Researcher: The target is YtxJ, a bacillithiol system protein from an unclassified Bacteroidota: MKWIEINNTRELEQFLANADKTQPLIIFKHSTRCSVSRMSKQLFEGEWKNDKEVYLINVVENRETSNSVASKFGIQHESPQILVIKNGRCIYDASHSMIDANTVSGYM

The starting nanobody is: QVQLQESGGGLVQAGGSLRLSCAASGNVSSIAVMGWYRQAPGKERELVASILNPRNIDYADSVKGRFTISRDNAKNTVYLQMNSLKPEDTAVYYCAALSRRGLRYSGSPKVGPQYWGQGTQVTVSS

The predicted pose of the binder on its target:
């Protein structure tokens, strides 16, 4: 599986603007200081059976970018959290133990 | 429904080595990630190492290059080989396991590792 880091709000907007509207854009919010988030990301990596890249926001280092996602899509910030964006809308989100790679794959 | 039992802790001189083991029993097919946490007196419990499979391993920065986690799926056992031990490694070490997503909890459960061992003391003397 391939992670693409979103390191600032400019990159977030560029990825969203360039996204193929027929395909979902998937964002994983990750806290490198939180053991729950570290194990959740590890489990997601192991169960992701797609070639599709998943975008990664390090919420410790990029808090402004993480907050921008929450405000832009109207989804309360959590970490770990996964969001599925399609046609400029968040069509699915999950956090903590609800994060499941097979469920996310179903939106593709 | 999963029990975790640690062993291998003890007292060791600085620079020495220990190997911790954690055997899982019960509904072990539900387990996806296994790992080790530690807690020193007056500190919060911290992740030391976690393993999904040999190609997907996570280490705390403080132990990289000194500790090695491994897993024997036939024995449902995870190991932590601790080399070049320092007094700062003194802590109670806990085995932990994270279940597969297919064992969903209703609602929005706050879940770190679902299963924990009782802990094993590691003391590194100078």
């Amino acid at each position: 599986m391939k992670w693409i880091e979103i390191n600032n709000t400019r990159e977030l907007e560029q990825f969203l603007a360039n996204a193929d509207k027929t395909q979902p854009l998937i964002i994983f919010k990750h806290s490198t200081r939180c053991s729950v988030s570290r194990m959740s990301k590890q489990l997601f990596e192991g169960e992701w059976k797609n070639d599709k890249e998943v975008y990664l926001i390090n919420v410790v280092e990029n808090r402004e970018t993480s907050n921008s996602v929450a405000s832009k899509f109207g989804i309360q910030h959590e970490s770990p959290q996964i969001l599925v964006i399609k046609n400029g809308r968040c069509i699915y989100d999950a956090s903590h133990s609800m994060i499941d790679a097979n469920t996310v794959s179903g939106y593709m | 429904q999963v029990q975790l039992q640690e062993s291998g802790g003890g007292l060791v001189q600085a620079g020495g080595s220990l190997r911790l083991s954690c055997a899982a029993s019960g509904n072990v097919s539900s387990i996806a990630v296994m790992g080790w946490y530690r807690q020193a007196p007056g500190k919060e419990r911290e992740l030391v190492a976690s393993i999904l499979n040999p190609r997907n391993i996570d280490y705390a920065d403080s132990v990289k290059g000194r500790f090695t986690i491994s897993r024997d799926n036939a024995k449902n056992t995870v190991y932590l080989q601790m080399n070049s031990l320092k007094p700062e490694d003194t802590a109670v070490y806990y085995c932990a396991a994270l279940s597969r997503r297919g064992l969903r909890y209703s609602g929005s459960p706050k879940v770190g590792p679902q299963y924990w061992g009782q802990g094993t003391q590691v003391t590194v003397s100078s």

How does it sit?

Modeller: All structures and outcomes here are computed, with no experimental check. Numbering is sequential along each chain, without an antibody scheme. Binder V33 and L98 cover target M39 and L43, while S50 and N56 in CDR2 hydrogen-bond to target Q42. Binder D58 forms a salt bridge with target R38, and CDR3 reaches the target loop around S97 and M98.

Researcher: Does the nanobody bind more tightly with V to T at position 33?

Modeller: No, less tightly, by prediction. Binder V33 rests against target M39 and L43, and the mutant has no reliable placement. A hydroxyl probably suits that greasy patch less than a methyl does.

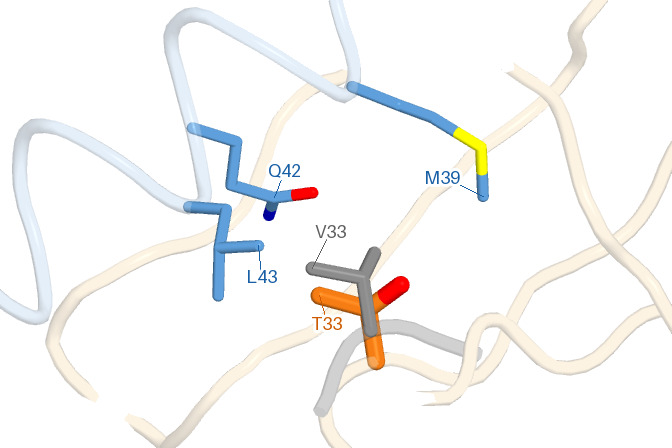
V to T at position 33 beside target M39, Q42 and L43, with the old side chain gray, the new orange and the target blue. Dashes in these pictures mark polar contacts in a single prediction; the text follows the consensus of the predictions, so the two can differ.

Researcher: Do G to T at position 112 and Q to F at 114 hurt binding?

Modeller: No, they are predicted to help greatly, making this the incumbent, our best so far. Binder G112 only grazes target V36, whereas threonine leans on it and hydrogen-bonds to the target's S97 backbone. Binder Q114 has no lasting contact, whereas phenylalanine covers target S35, V36 and M39. Both plausibly bury more surface, so neither gets sole credit.

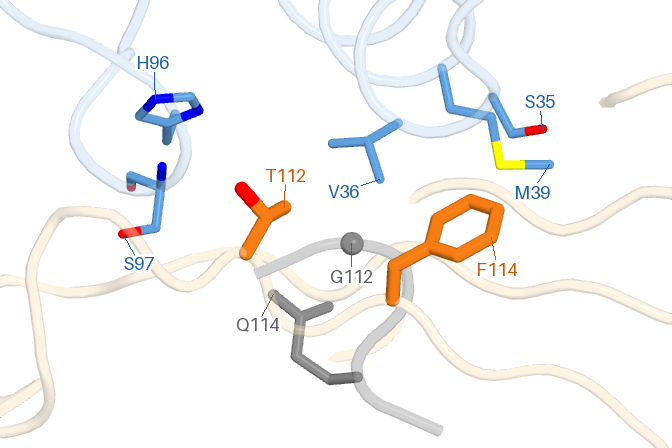
G to T at 112 and Q to F at 114, with target S35, V36, M39 and S97.

Researcher: Would S to F at position 50, D to Y at 58 and P to H at 113 strengthen the grip?

Modeller: No, the predicted grip is far weaker, and the pose becomes uncertain. The rings replace a serine bonded to target Q42, an aspartate paired with target R38 and a proline brushing target S97. Lost polar contacts or crowding could be responsible.

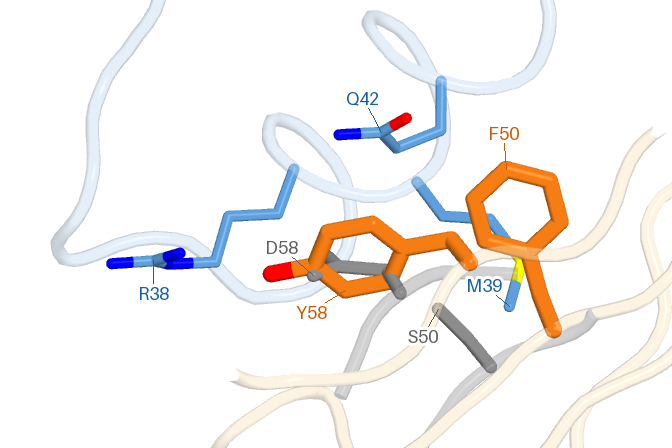
S to F at 50 and D to Y at 58, with target R38, M39 and Q42.

Researcher: Is binding tighter with S to Q at position 50?

Modeller: Yes, it is predicted to be tighter, and this becomes the incumbent. Serine bonds only to target Q42. Glutamine keeps the bond from its own backbone, adds one to the target's R38 backbone and lies along target R38, M39 and Q42. That reach apparently outweighs binder D58 losing its salt bridge and settling near the like-charged target E45.

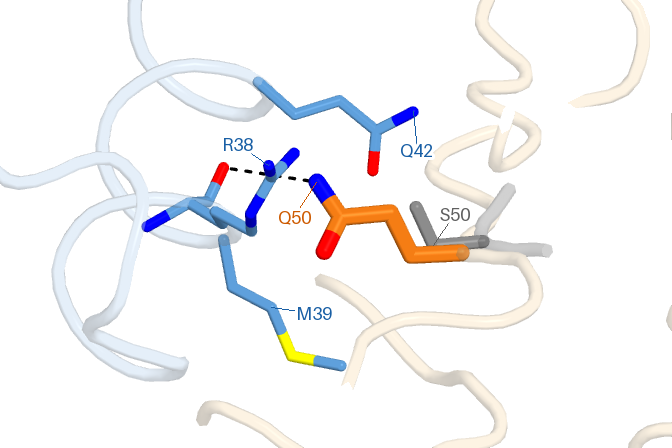
S to Q at 50, with target R38, M39 and Q42.

Researcher: Is there harm in K to Y at position 110, T to I at 112 and F to L at 114?

Modeller: Yes, predicted binding suffers badly. Tyrosine loses the lysine's salt bridge to target E78 and its contact with target H96. Isoleucine still meets target V36, but leucine falls short of target M39. Either loss could matter.

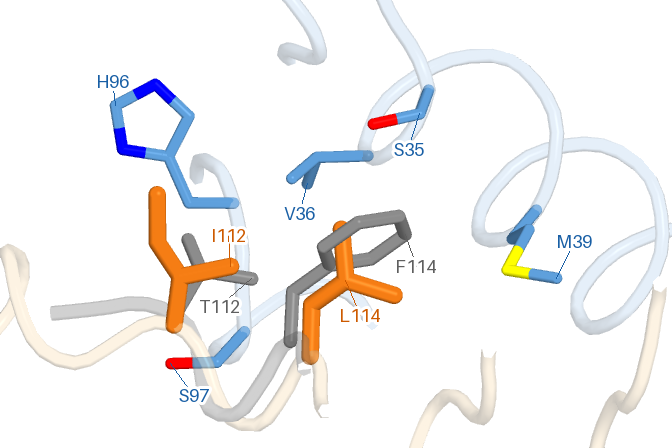
T to I at 112 and F to L at 114, with target V36, M39 and S97.

Researcher: Would D to E at position 58, R to T at 101 and F to L at 114 firm up the hold?

Modeller: No, the modelled hold weakens. The longer glutamate restores the salt bridge to target R38, but threonine gives up most of the arginine's contact with target S97 and M98, and leucine again misses target M39. The bridge seems insufficient compensation.

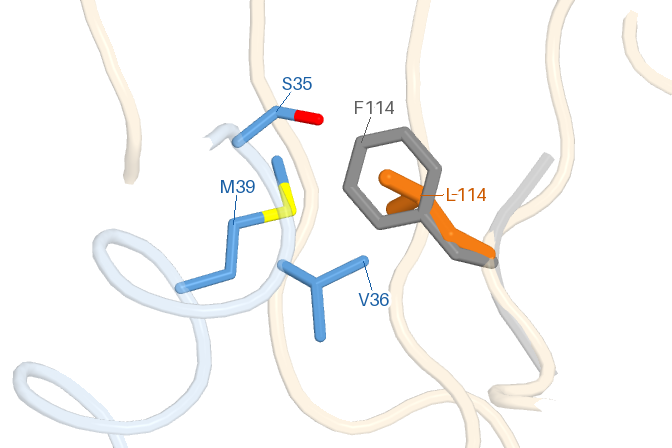
F to L at 114, with target S35, V36 and M39.

Researcher: Does the mutant with R to S at position 101 and F to Q at 114 bind more tightly?

Modeller: No, much less tightly in the prediction, with no dependable pose. Shortening the side chain against target S97 and M98 while removing the ring over target V36 and M39 probably costs too much buried surface.

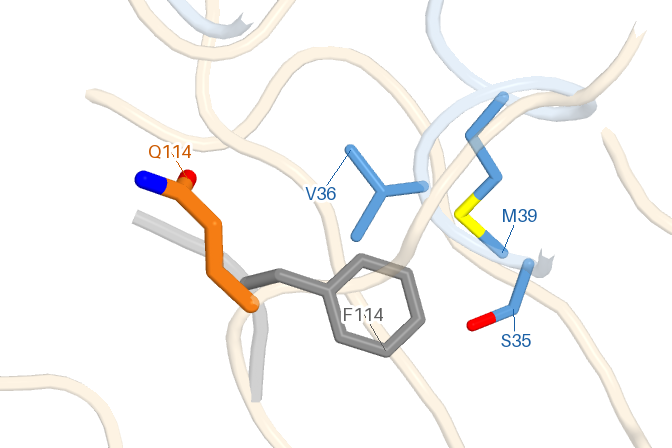
F to Q at 114, laid onto the earlier design's pose, with target S35, V36 and M39.

Researcher: Does V to P at position 111 hurt?

Modeller: Yes, binding is expected to suffer. Both residues make a backbone hydrogen bond to target S97, but binder R101 slips off that serine. Proline restricts the backbone and may shift the loop.

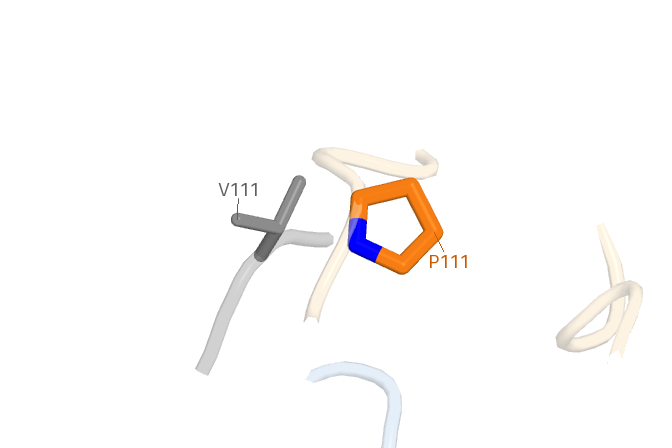
V to P at 111, with the old binder laid onto the new pose and no target residue close enough to draw.

Researcher: Would M to Y at position 34 and P to R at 109 improve the grip?

Modeller: No, the computed grip weakens. Position 34 skims target M39 either way, while arginine gives up the proline's contact with target M98 and finds no stable partner. Binder V33 also leaves target L43.

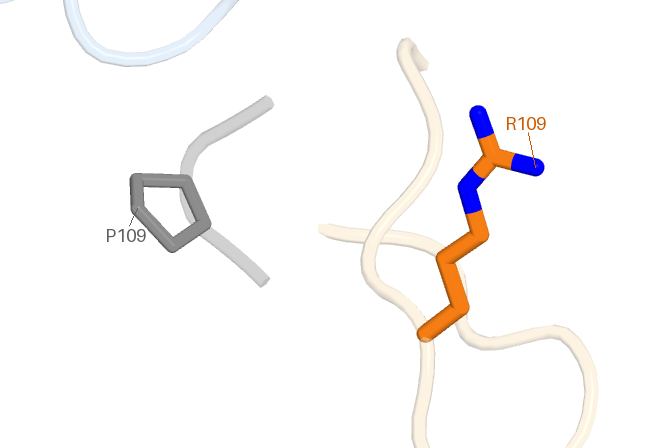
P to R at 109, with the old binder laid onto the new pose and no target residue close enough to draw.

Researcher: Is M to Y at position 34 a tighter binder on its own?

Modeller: No, it is predicted to be weaker. Tyrosine gains nothing at target M39, and binder V33 again leaves target L43, perhaps nudged by its bulkier neighbour. So the previous loss need not come from the arginine.

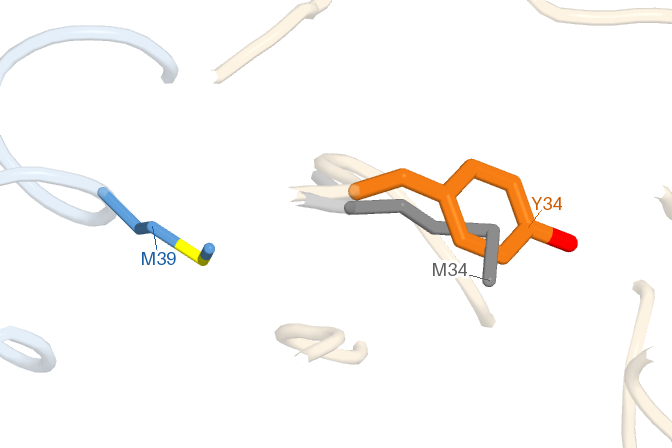
M to Y at 34, with target M39.

Researcher: Do V to F at position 33 and Q to H at 50 damage binding?

Modeller: Yes, severely, according to the prediction, and the placement is unreliable. Phenylalanine may overfill the valine's space by target M39 and L43, and histidine may not reproduce the glutamine's bond to the target's R38 backbone.

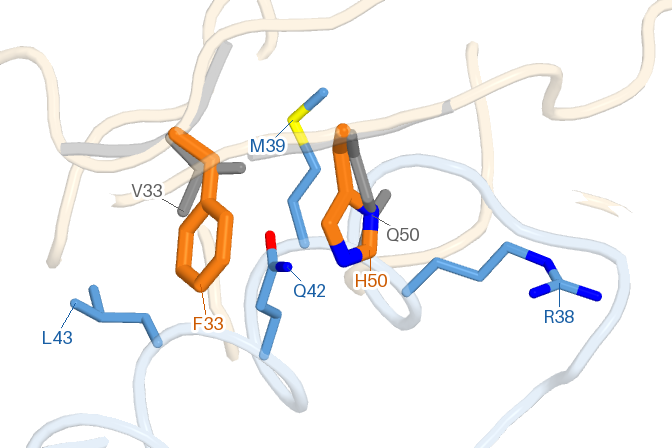
V to F at 33 and Q to H at 50, laid onto the earlier design's pose, with target R38, M39, Q42 and L43.

Researcher: Would L to K at position 98, R to N at 101 and K to R at 110 strengthen the hold?

Modeller: No, the expected hold is much weaker. Lysine extends the leucine's contact from target M39 to S40 and L43, but brings charge to a largely hydrophobic patch, probably at a cost. Asparagine trades packing on target S97 and M98 for a bond to the S97 backbone, and R110 loses the salt bridge to target E78.

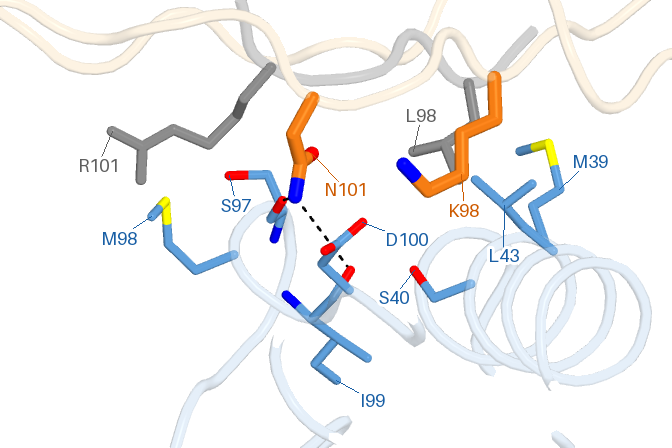
L to K at 98 and R to N at 101, with target M39, L43, S97 and M98.

Researcher: Do A to G at position 32, L to V at 52 and R to K at 101 tighten binding?

Modeller: No, modelled binding is far looser. Glycine nearly loses the alanine's contact with target L43. Valine keeps the leucine's partners, and lysine shifts from target S97 toward D100. Binder Q50 and N56 lose their backbone bonds to target Q42, suggesting that CDR2 sits less well.

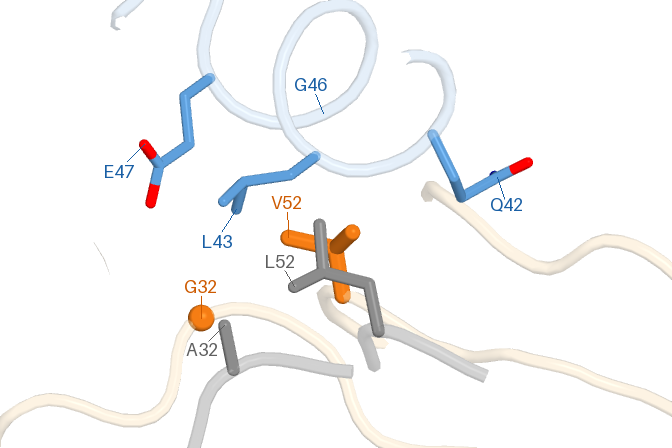
A to G at 32 and L to V at 52, with target Q42, L43 and G46.

Researcher: Do Q to S at position 50, V to A at 111 and F to Q at 114 cost anything?

Modeller: Yes, predicted binding drops sharply. Serine lets go of target R38, alanine loses the bond to target S97, and Q114 leaves target S35, V36 and M39 for S97. Binder D58 regains its salt bridge, which again appears too little.

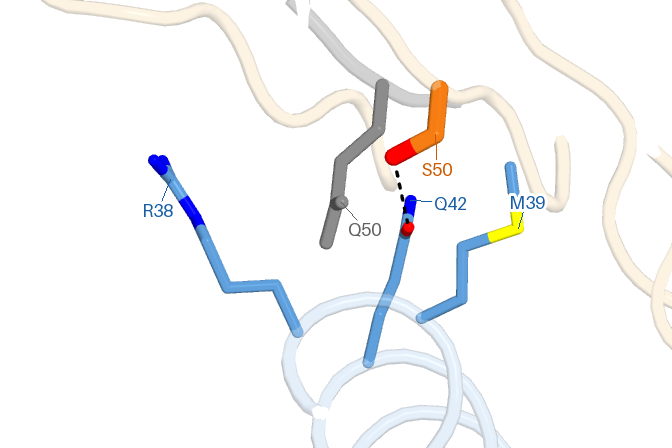
Q to S at 50, with target R38, M39 and Q42.

Researcher: Would P to R at position 109, V to P at 111 and P to E at 113 strengthen the grip?

Modeller: Yes, the predicted grip is far stronger, and this is the new incumbent. Binder R109 leaves target M98 to form salt bridges with target E47 and D100. P111 exchanges a hydrogen bond for close contact with target S97 and M98, while E113 drops the proline's contact with S97. P111 alone fares worse and R109 has no partner in its earlier mutant, so the combination may reshape the loop, though no single mutation can be credited.

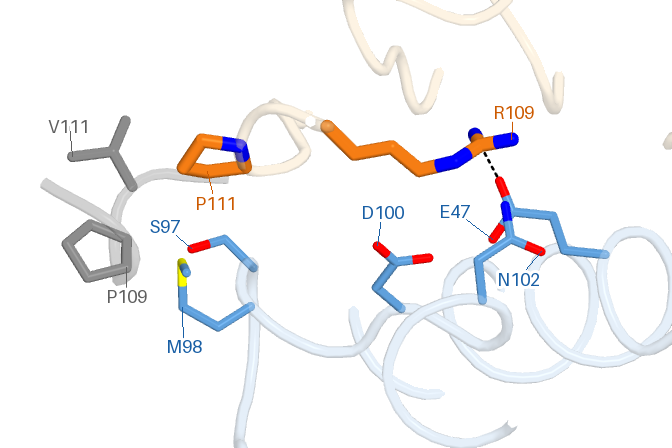
P to R at 109 and V to P at 111, with the old binder laid onto the new pose and target E47, S97, M98 and D100.

Researcher: Is binding tighter with Q to W at position 50 and P to F at 111?

Modeller: No, it is computed to be much weaker, without a trustworthy pose. Tryptophan lacks the amide that bonds to target R38 and Q42, and phenylalanine removes the proline's rigidity beside target S97 and M98. Either ring might also crowd the interface.

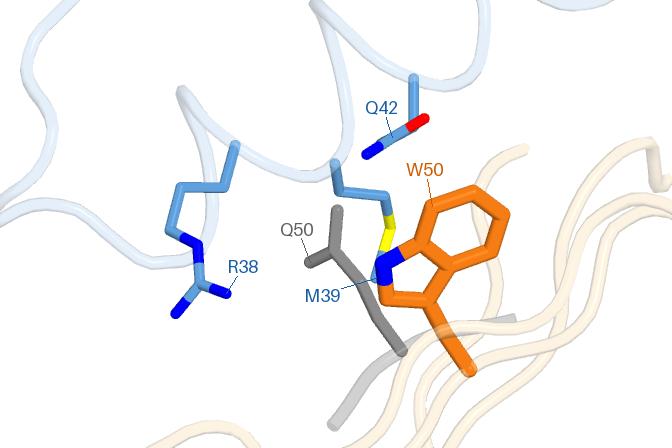
Q to W at 50, with target R38, M39 and Q42.

Researcher: Which design is best overall?

Modeller: The one carrying Q50, R109, P111, T112, E113 and F114, confidently placed and predicted to bind far better than the start: QVQLQESGGGLVQAGGSLRLSCAASGNVSSIAVMGWYRQAPGKERELVAQILNPRNIDYADSVKGRFTISRDNAKNTVYLQMNSLKPEDTAVYYCAALSRRGLRYSGSRKPTEFYWGQGTQVTVSS

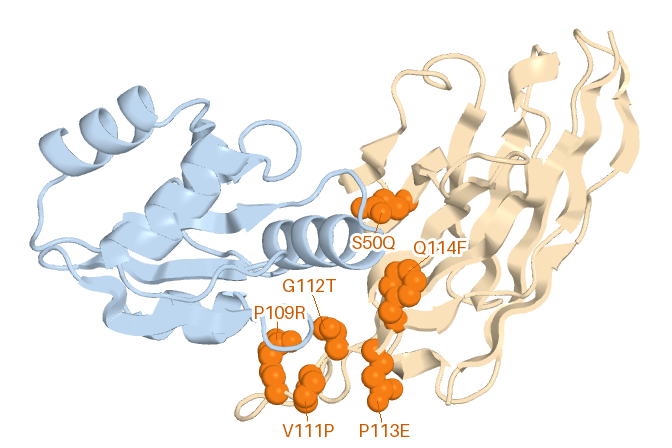
The final complex, target pale blue and binder pale orange, with side chains that differ from the start as orange spheres.

Researcher: What does this target want from a binder?

Modeller: The predictions favor hydrophobic cover over target V36, M39 and L43, from valine at binder position 33, leucine at 98 and phenylalanine at 114. They favor amides at binder 50 and 56 to hydrogen-bond along the target helix at R38, Q42 and E45. In CDR3, they favor P111 and T112 against the target's S97 loop, and arginines at 100 and 109 facing the acidic target E47 and D100.

They disfavor threonine at binder 33 and tyrosine at 34. Rings at 50 and replacements for F114 or R101 also fare poorly, though always alongside other mutations. The salt bridge to target R38 looks dispensable, and CDR3 mutations are best judged in combination.